Nanobody variants against a Methanobacterium MoaD family protein

Target, a MoaD family protein from Methanobacterium: MPEIKFLSNLADLTGEKSLTIEYDGEVSGLIDNLDTKFKGKDFKTTIIDDAGNVKDFVKILINGNDIRGTGGLSSPVKDDDEIVIFQTLAGG

Starting nanobody (VHH): EVKLVESGGGLVQPGGSLRLSCAASGGSAIWYLMGWYRQTPGKQRDLVADILQNGVINYGDSVKGRFTISRDNTKNTVYLQMNSLKPEDTAVYYCARFNITTVGGELELTDYWGQGTQVTVSS

Backbone model:
């Protein structure tokens, strides 16, 4: 199962520093699954802008590699992946 | 302790160019990100450009095609080449570094900011 780690203000938002999730697919689908898990916390809208892109201040790393360099939201998520999500600058 | 030293700001005419530099010292990290952010009075800071340790770059929409971020890992320095400058590029430009480290078996993010350098684009 991929392990998802939330840093800084995203750990505060989700109430979790890390979790494992049963998932195989693309990053976009992972974000949808996480948004469902964090129902009522605005997880997806914190990560994704109105145009459907990852927000400028959000970094999503798969095994240390920024998804912007591997296909963005279409980047594959594999069973053993470590995924780190953080914001460089909170919206305030 | 990470220390950031910025240079290269100034006054320039529209259409002109400037090159900003930011030298970082100190601190170890599993991953780090460095970048440039800008702020005008009364507004939030905006992303200009950032570069991850492995070389992946992201630009703010308003500067794509005009600005280029680069780095020299031997000097631990990032650069921002700003071409085709416009009056709306007038702002204080901040260098920032974001370190990811392990503390007590958990990943932590620590951010460091420079003092800022003024860029003024005016005829």
């Amino acid at each position: 199962m991929p392990e998802i780690k939330f840093l800084s203000n995203l750990a505060d938002l989700t109430g979790e520093k890390s979790l494992t999730i049963e998932y195989d697919g693309e990053v976009s689908g992972l974000i949808d699954n996480l948004d469902t898990k964090f129902k009522g916390k605005d997880f997806k809208t914190t990560i994704i802008d109105d145009a459907g892109n990852v927000k400028d201040f959000v970094k999503i790393l798969i095994n240390g590699n920024d998804i912007r360099g591997t296909g963005g939201l279409s980047s594959p998520v594999k069973d053993d992946d470590e995924i780190v999500i953080f914001q460089t600058l909170a919206g305030g | 302790e990470v220390k950031l030293v910025e240079s290269g700001g100034g006054l320039v005419q529209p259409g002109g160019s400037l090159r900003l530099s930011c030298a970082a010292s100190g601190g170890s990290a599993i991953w780090y990100l460095m970048g440039w952010y800008r702020q005008t009075p009364g507004k939030q800071r905006d992303l200009v450009a950032d570069i991850l340790q492995n070389g992946v770059i992201n630009y703010g929409d308003s500067v794509k095609g005009r600005f280029t971020i680069s780095r020299d890992n031997t000097k631990n320095t990032v650069y921002l080449q700003m071409n085709s400058l416009k009056p709306e590029d007038t702002a204080v430009y901040y260098c920032a570094r974001f370190n990811i480290t392990t503390v007590g078996g958990e990943l932590e993010l620590t951010d460091y900011w420079g003092q800022g350098t003024q860029v003024t684009v005016s005829s």

The site combined hydrophobic strand residues of the target (Leu7, Leu61, Val84, Phe86) with a charged region (Asp56, Lys59, Asp66, Arg68). The binder's CDR3 covered much of the hydrophobic surface, CDR2 faced the charged region, and CDR1 reached target Lys59 and Gly64. The framework met target loop residues Asp56, Phe57 and Leu89. Numbering is sequential along each chain and follows no antibody scheme.

All structures and outcomes came from computational prediction, and none was measured. Each design was made from, and compared with, the incumbent, meaning the best sequence up to that point. Replacements were carried forward only when a design became the incumbent.

1. Leu109Asp in CDR3 was predicted to weaken binding. The leucine had rested against target Leu7, Ser8 and Phe86. Aspartate kept the Leu7 contact and hydrogen-bonded to Ser8, but lost Phe86. The new bond probably did not repay the cost of putting a charge on a mostly hydrophobic surface.

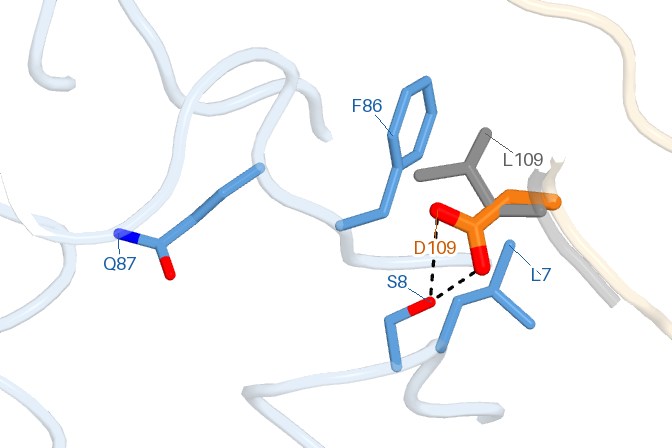
Leu109Asp, with the old side chain in gray, the new one in orange, and target Leu7, Ser8, Phe86 and Gln87 in blue. Only one of the repeated predictions is pictured each time, with dashes for its possible hydrogen bonds; the text follows the consensus of the predictions, so the two can differ.

2. With Leu33Thr in CDR1, computed binding went down. Leucine had lain against target Lys59, whereas threonine only grazed target Thr88, and binder Val56 also lost target Gly69. The shorter side chain apparently could not reach the lysine's hydrocarbon stem.

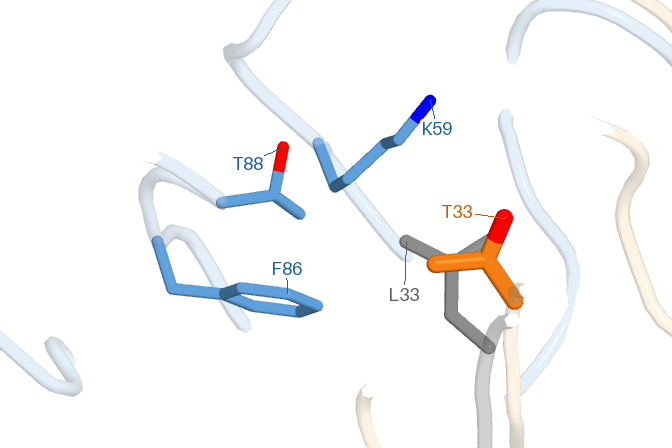
Leu33Thr beside target Lys59, Phe86 and Thr88.

3. Asn58His in CDR2 was predicted to bind more tightly and became the incumbent. Histidine preserved the asparagine's contact with target Arg68 and added a hydrogen bond to target Asp56. Its ring can lie against an arginine while offering a nitrogen to a carboxylate, which may explain the gain.

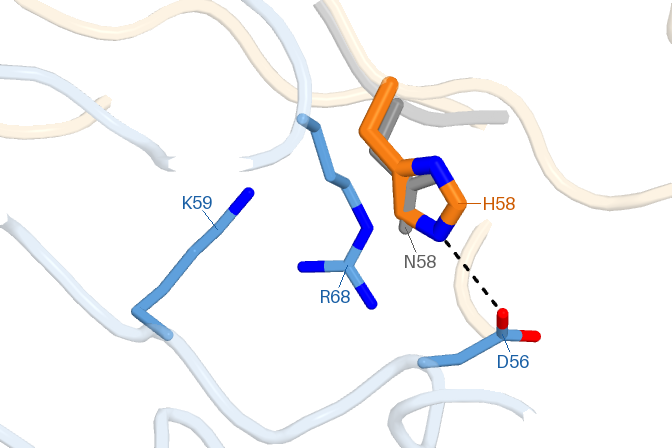
Asn58His with target Asp56, Lys59 and Arg68.

4. Asp50Asn + Ile100Arg, in CDR2 and CDR3, was expected to be a much weaker binder. At position 50, a salt bridge to target Lys59 became a hydrogen bond. Ile100 had covered target Leu7 and Phe86, while arginine found no stable partner. Contacts also shifted elsewhere, with gains around target Thr88, Ala90 and Gly91. Both the lost charge pair and the lost hydrophobic contact were plausible causes.

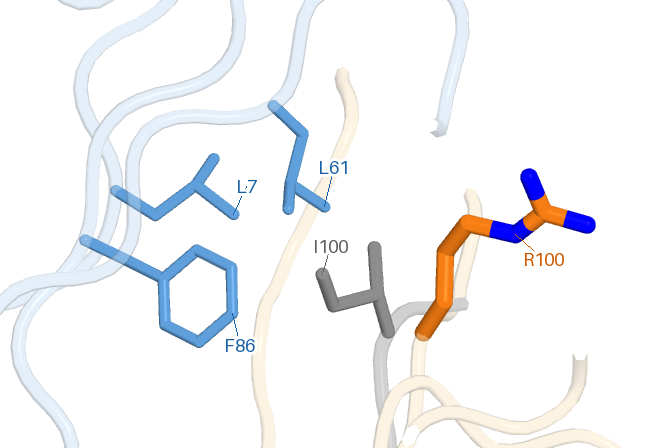
Ile100Arg near target Leu7, Leu61 and Phe86.

5. Asn54Arg in CDR2 left predicted affinity about the same. The asparagine's hydrogen bond to target Asn65 gave way to a glancing contact with target Gly64, suggesting that this bond contributed little.

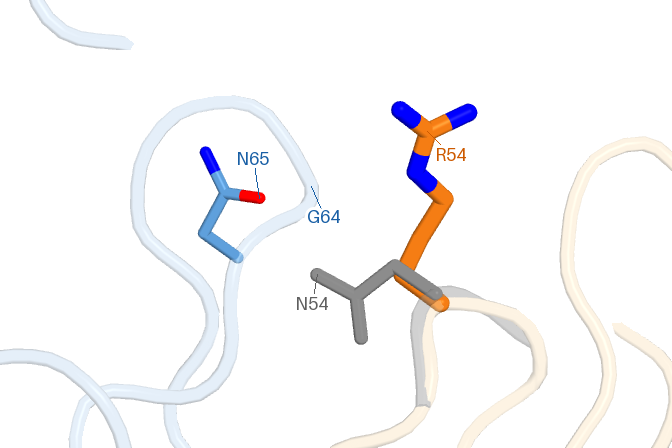
Asn54Arg alongside target Gly64 and Asn65.

6. For Leu33Phe + Phe98Leu, in CDR1 and CDR3, predicted affinity was lower. Phe33 kept target Lys59 and also reached Leu61 and Phe86, while Leu98 still met target Thr88 as the phenylalanine had. These broader contacts did not explain the decline, and neither replacement was tested alone.

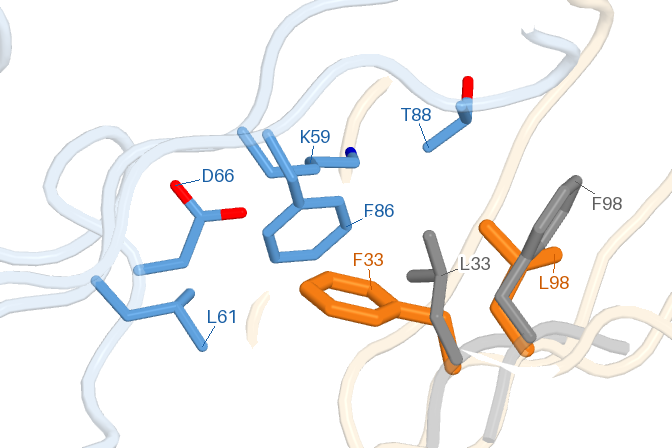
Leu33Phe + Phe98Leu with target Lys59, Leu61, Phe86 and Thr88.

7. Trp31Tyr in CDR1 was predicted to strengthen binding and joined His58 in the incumbent. Tryptophan had contacted target Gly64 and Val84. Tyrosine kept Gly64, exchanged Val84 for Leu61 and hydrogen-bonded to target Glu82. An aromatic ring with a polar tip seemed to suit this border between hydrophobic and polar surface.

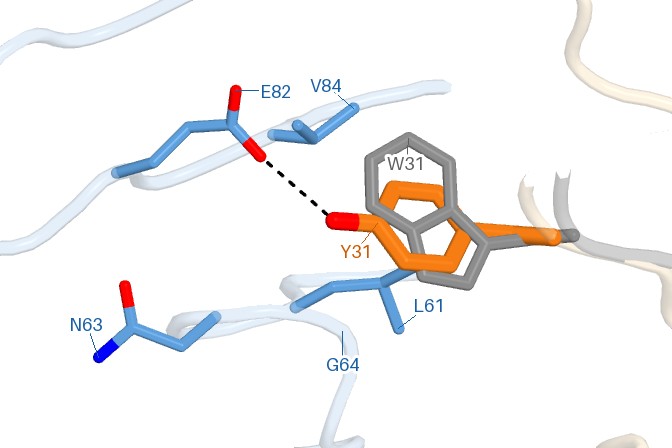
Trp31Tyr among target Leu61, Gly64, Glu82 and Val84.

8. Asp50Glu + Phe98Asn, in CDR2 and CDR3, sent computed binding sharply down. Position 50 retained its salt bridge to target Lys59, and position 98 its contact with target Thr88. However, binder Leu52, Asn54 and Val56 lost contacts with target Leu61, Asn65 and Asp66, respectively. The longer acid may have displaced CDR2, although removing the aromatic ring could have mattered as much.

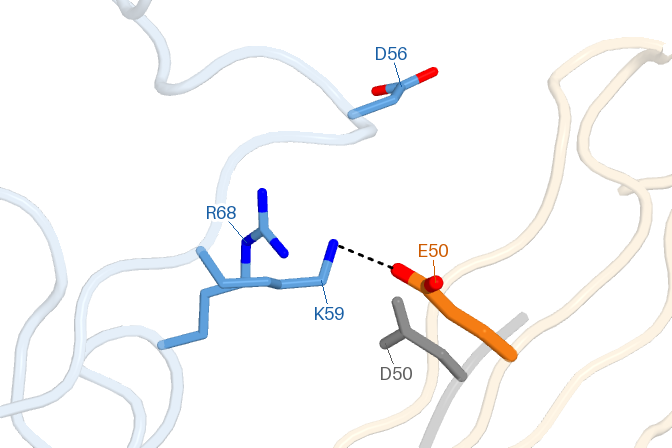
Asp50Glu with target Asp56, Lys59 and Arg68.

9. Val56Tyr in CDR2 made little difference to computed binding. Like valine, tyrosine lay against target Asp66, Arg68 and Gly69, and it added a hydrogen bond to the Arg68 backbone. Among other shifts, binder Tyr31 lost target Leu61 and binder Leu52 lost target Asp66, so gains and losses may have cancelled.

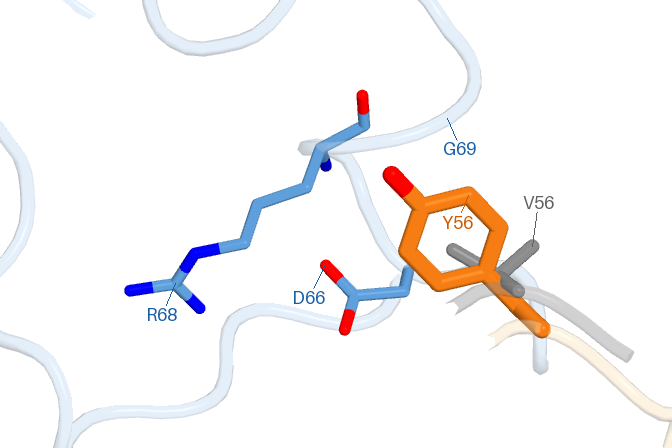
Val56Tyr beside target Asp66, Arg68 and Gly69.

10. Phe98Ser in CDR3 was predicted to bind more weakly. The ring had sat against target Thr88, whereas serine only brushed Thr88 and Leu89. Binder Leu33 moved from target Lys59 to Phe86, and binder Leu47 lost target Phe57. Bulk at position 98 probably supported the surrounding interface, in keeping with designs 6 and 8.

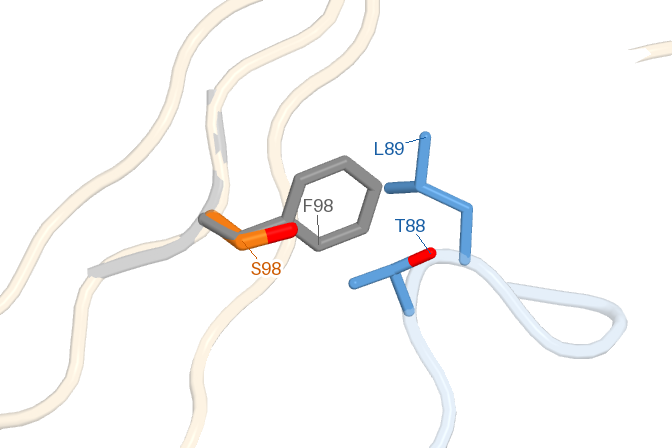
Phe98Ser near target Thr88 and Leu89.

11. His58Gln + Ile100Lys, in CDR2 and CDR3, had a far lower predicted affinity. Histidine had hydrogen-bonded to target Asp56 and Arg68; glutamine still touched Arg68 but bonded to Lys59 and the Asp56 backbone. Lys100 gave up target Leu7 and Phe86 without settling elsewhere, and binder Tyr31 lost its contacts. As in design 4, a charge at position 100 was a likely culprit, though not an isolated one.

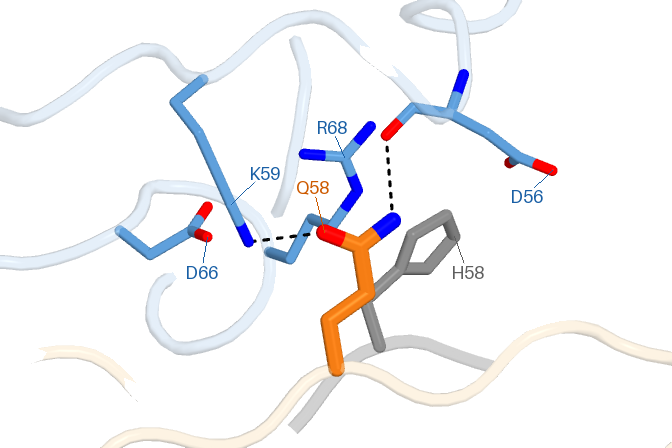
His58Gln with target Asp56, Lys59, Asp66 and Arg68.

12. Leu33Asp in CDR1 was predicted to weaken binding greatly. Aspartate turned the leucine's nonpolar contact with target Lys59 into a salt bridge, but sat close to the negative charge of target Asp66. Binder Tyr31 and Leu52 lost contacts too. Repulsion and the cost of burying a carboxylate probably outweighed the new pairing.

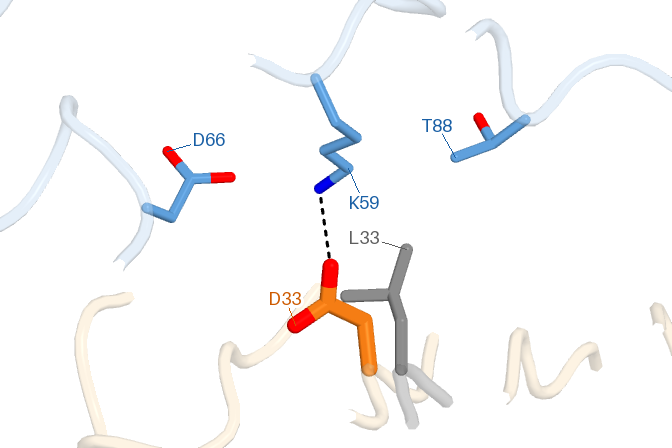
Leu33Asp near target Lys59, Asp66 and Thr88.

13. Val56His in CDR2 was expected to bind about as well as the incumbent. Histidine held the valine's contacts with target Asp66 and Gly69 but not Arg68. Together with design 9, this suggested room for a ring here, with no clear reward for one.

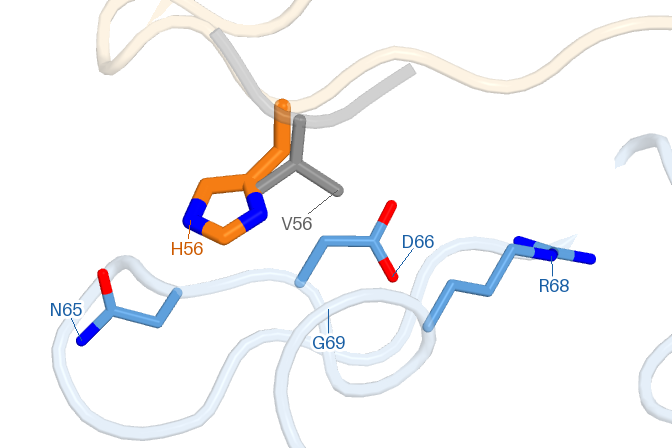
Val56His alongside target Asn65, Asp66, Arg68 and Gly69.

14. With His58Arg + Glu106Tyr, in CDR2 and CDR3, computed binding fell steeply. Arginine traded the histidine's hydrogen bonds for a salt bridge to target Asp56, while bringing positive charge close to target Arg68. Tyr106 touched target Lys17, as glutamate had. Repulsion between the arginines was a reasonable explanation, but the two replacements could not be separated.

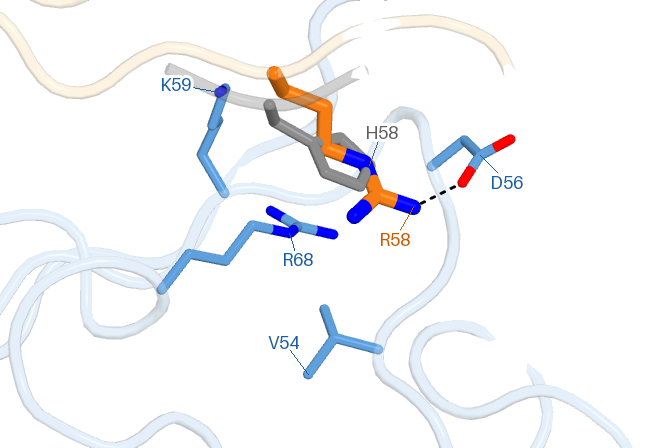
His58Arg with target Val54, Asp56, Lys59 and Arg68.

15. Asp50Gln in CDR2 lowered predicted affinity. The salt bridge to target Lys59 became a hydrogen bond, and several neighboring contacts rearranged. This single replacement gave the clearest support for aspartate here, probably for its charge and, given design 8, perhaps also for its short reach.

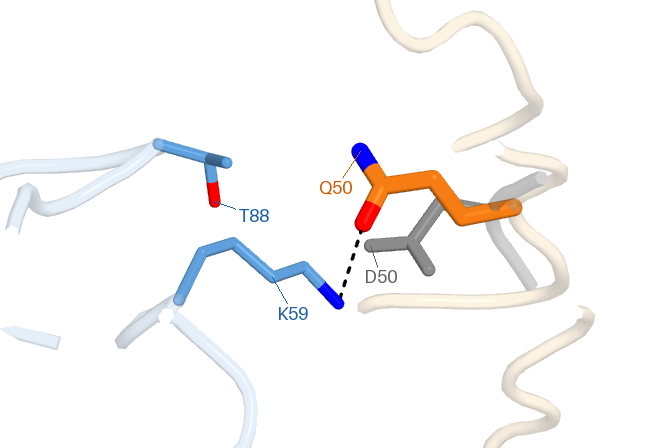
Asp50Gln beside target Lys59 and Thr88.

16. After Glu106Gln in CDR3, computed binding was essentially unchanged. Glutamate had leaned against target Lys17, and glutamine hydrogen-bonded to it. The negative charge therefore appeared dispensable.

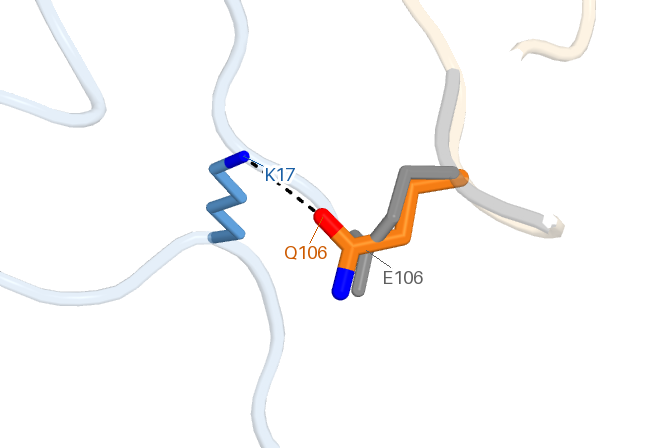
Glu106Gln next to target Lys17.

17. Tyr31Trp + Leu52Asp, in CDR1 and CDR2, was expected to be a stronger binder and became the incumbent. The restored tryptophan kept target Leu61 and reached Phe86, giving up Gly64 and Glu82. Asp52 shed the leucine's contacts with target Leu61, Asn65 and Asp66 and lay near the like charge of Asp66, while binder Asn54 gained a hydrogen bond to the target Gly64 backbone. Only Asp52 distinguished this sequence from design 3, which it surpassed by way of design 7, so aspartate appeared to help alongside Trp31. Its own contacts did not explain why; it may have let its neighbors settle differently.

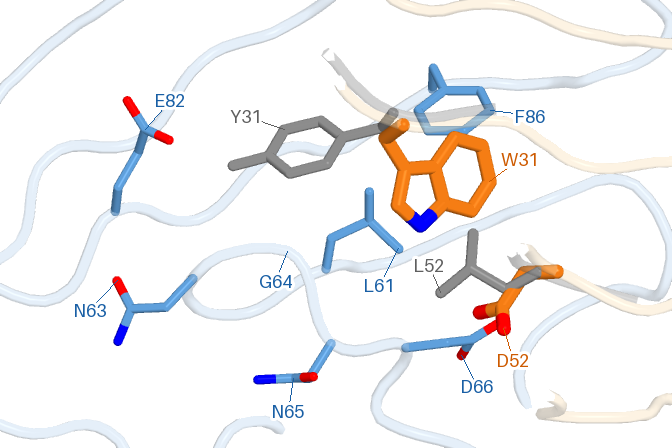
Tyr31Trp + Leu52Asp among target Leu61, Gly64, Asn65, Asp66, Glu82 and Phe86.

18. Leu107Ile in CDR3 kept predicted affinity level. Leucine had touched only target Lys5 in the incumbent, and isoleucine also reached Leu7 and Val84. Despite that wider footprint, either aliphatic side chain seemed adequate.

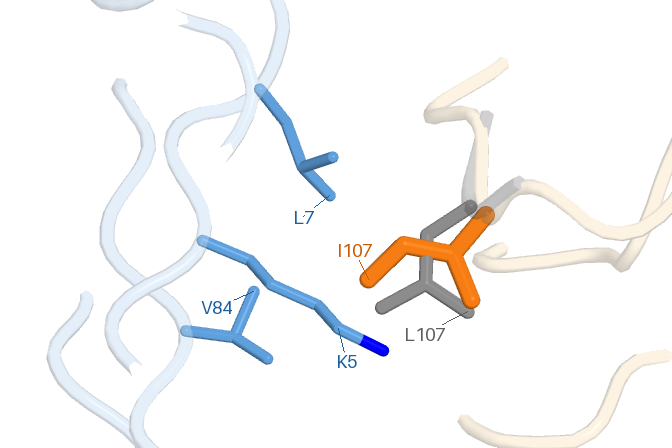
Leu107Ile with target Lys5, Leu7 and Val84.

19. Trp31Phe in CDR1 was predicted to leave binding much as it was. Phenylalanine covered target Leu61 and Phe86 just as tryptophan had, suggesting that a single aromatic ring sufficed for this patch.

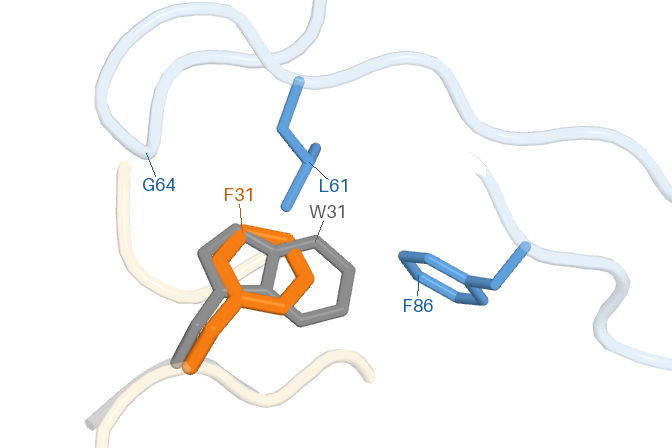
Trp31Phe near target Leu61, Gly64 and Phe86.

Design 17 was the best overall. It differed from the start by Leu52Asp + Asn58His, had a confidently modelled interface and was predicted to bind far more tightly.

Its sequence: EVKLVESGGGLVQPGGSLRLSCAASGGSAIWYLMGWYRQTPGKQRDLVADIDQNGVIHYGDSVKGRFTISRDNTKNTVYLQMNSLKPEDTAVYYCARFNITTVGGELELTDYWGQGTQVTVSS

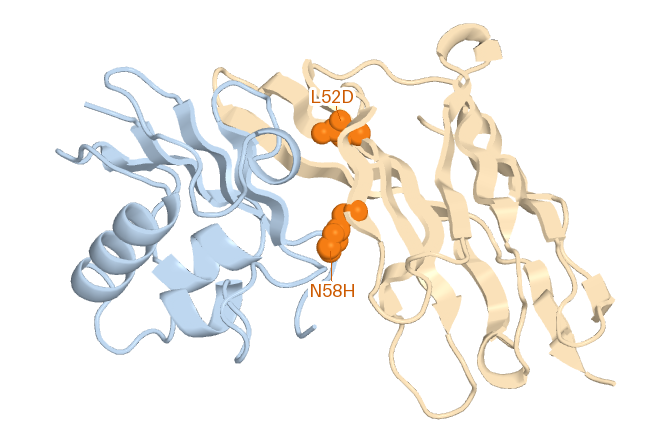
The whole final complex, with the target in pale blue, the binder in pale orange and the side chains from Leu52Asp + Asn58His as orange spheres.

At the target's charged region, the predictions favored binder Asp50 paired with target Lys59, binder Leu33 against that same lysine, and binder His58 bridging target Asp56 and Arg68. Binder Asp52 was favored alongside Trp31, for unclear reasons. Over the hydrophobic strands, they favored an aromatic residue at binder position 31 near target Leu61, and aliphatic side chains at 109 and probably 100 on target Leu7 and Phe86. Phenylalanine was the preferred residue at binder position 98, against target Thr88. Binder positions 54, 56, 106 and 107 tolerated the single replacements tried.

The predictions argued against short polar residues at binder positions 33 and 98, an acid at 109 and loss of the aspartate at 50. On the evidence of paired replacements only, they also disfavored positive charges at 58 and 100. A new salt bridge or hydrogen bond was not enough by itself to raise predicted affinity, particularly where it displaced a hydrophobic contact.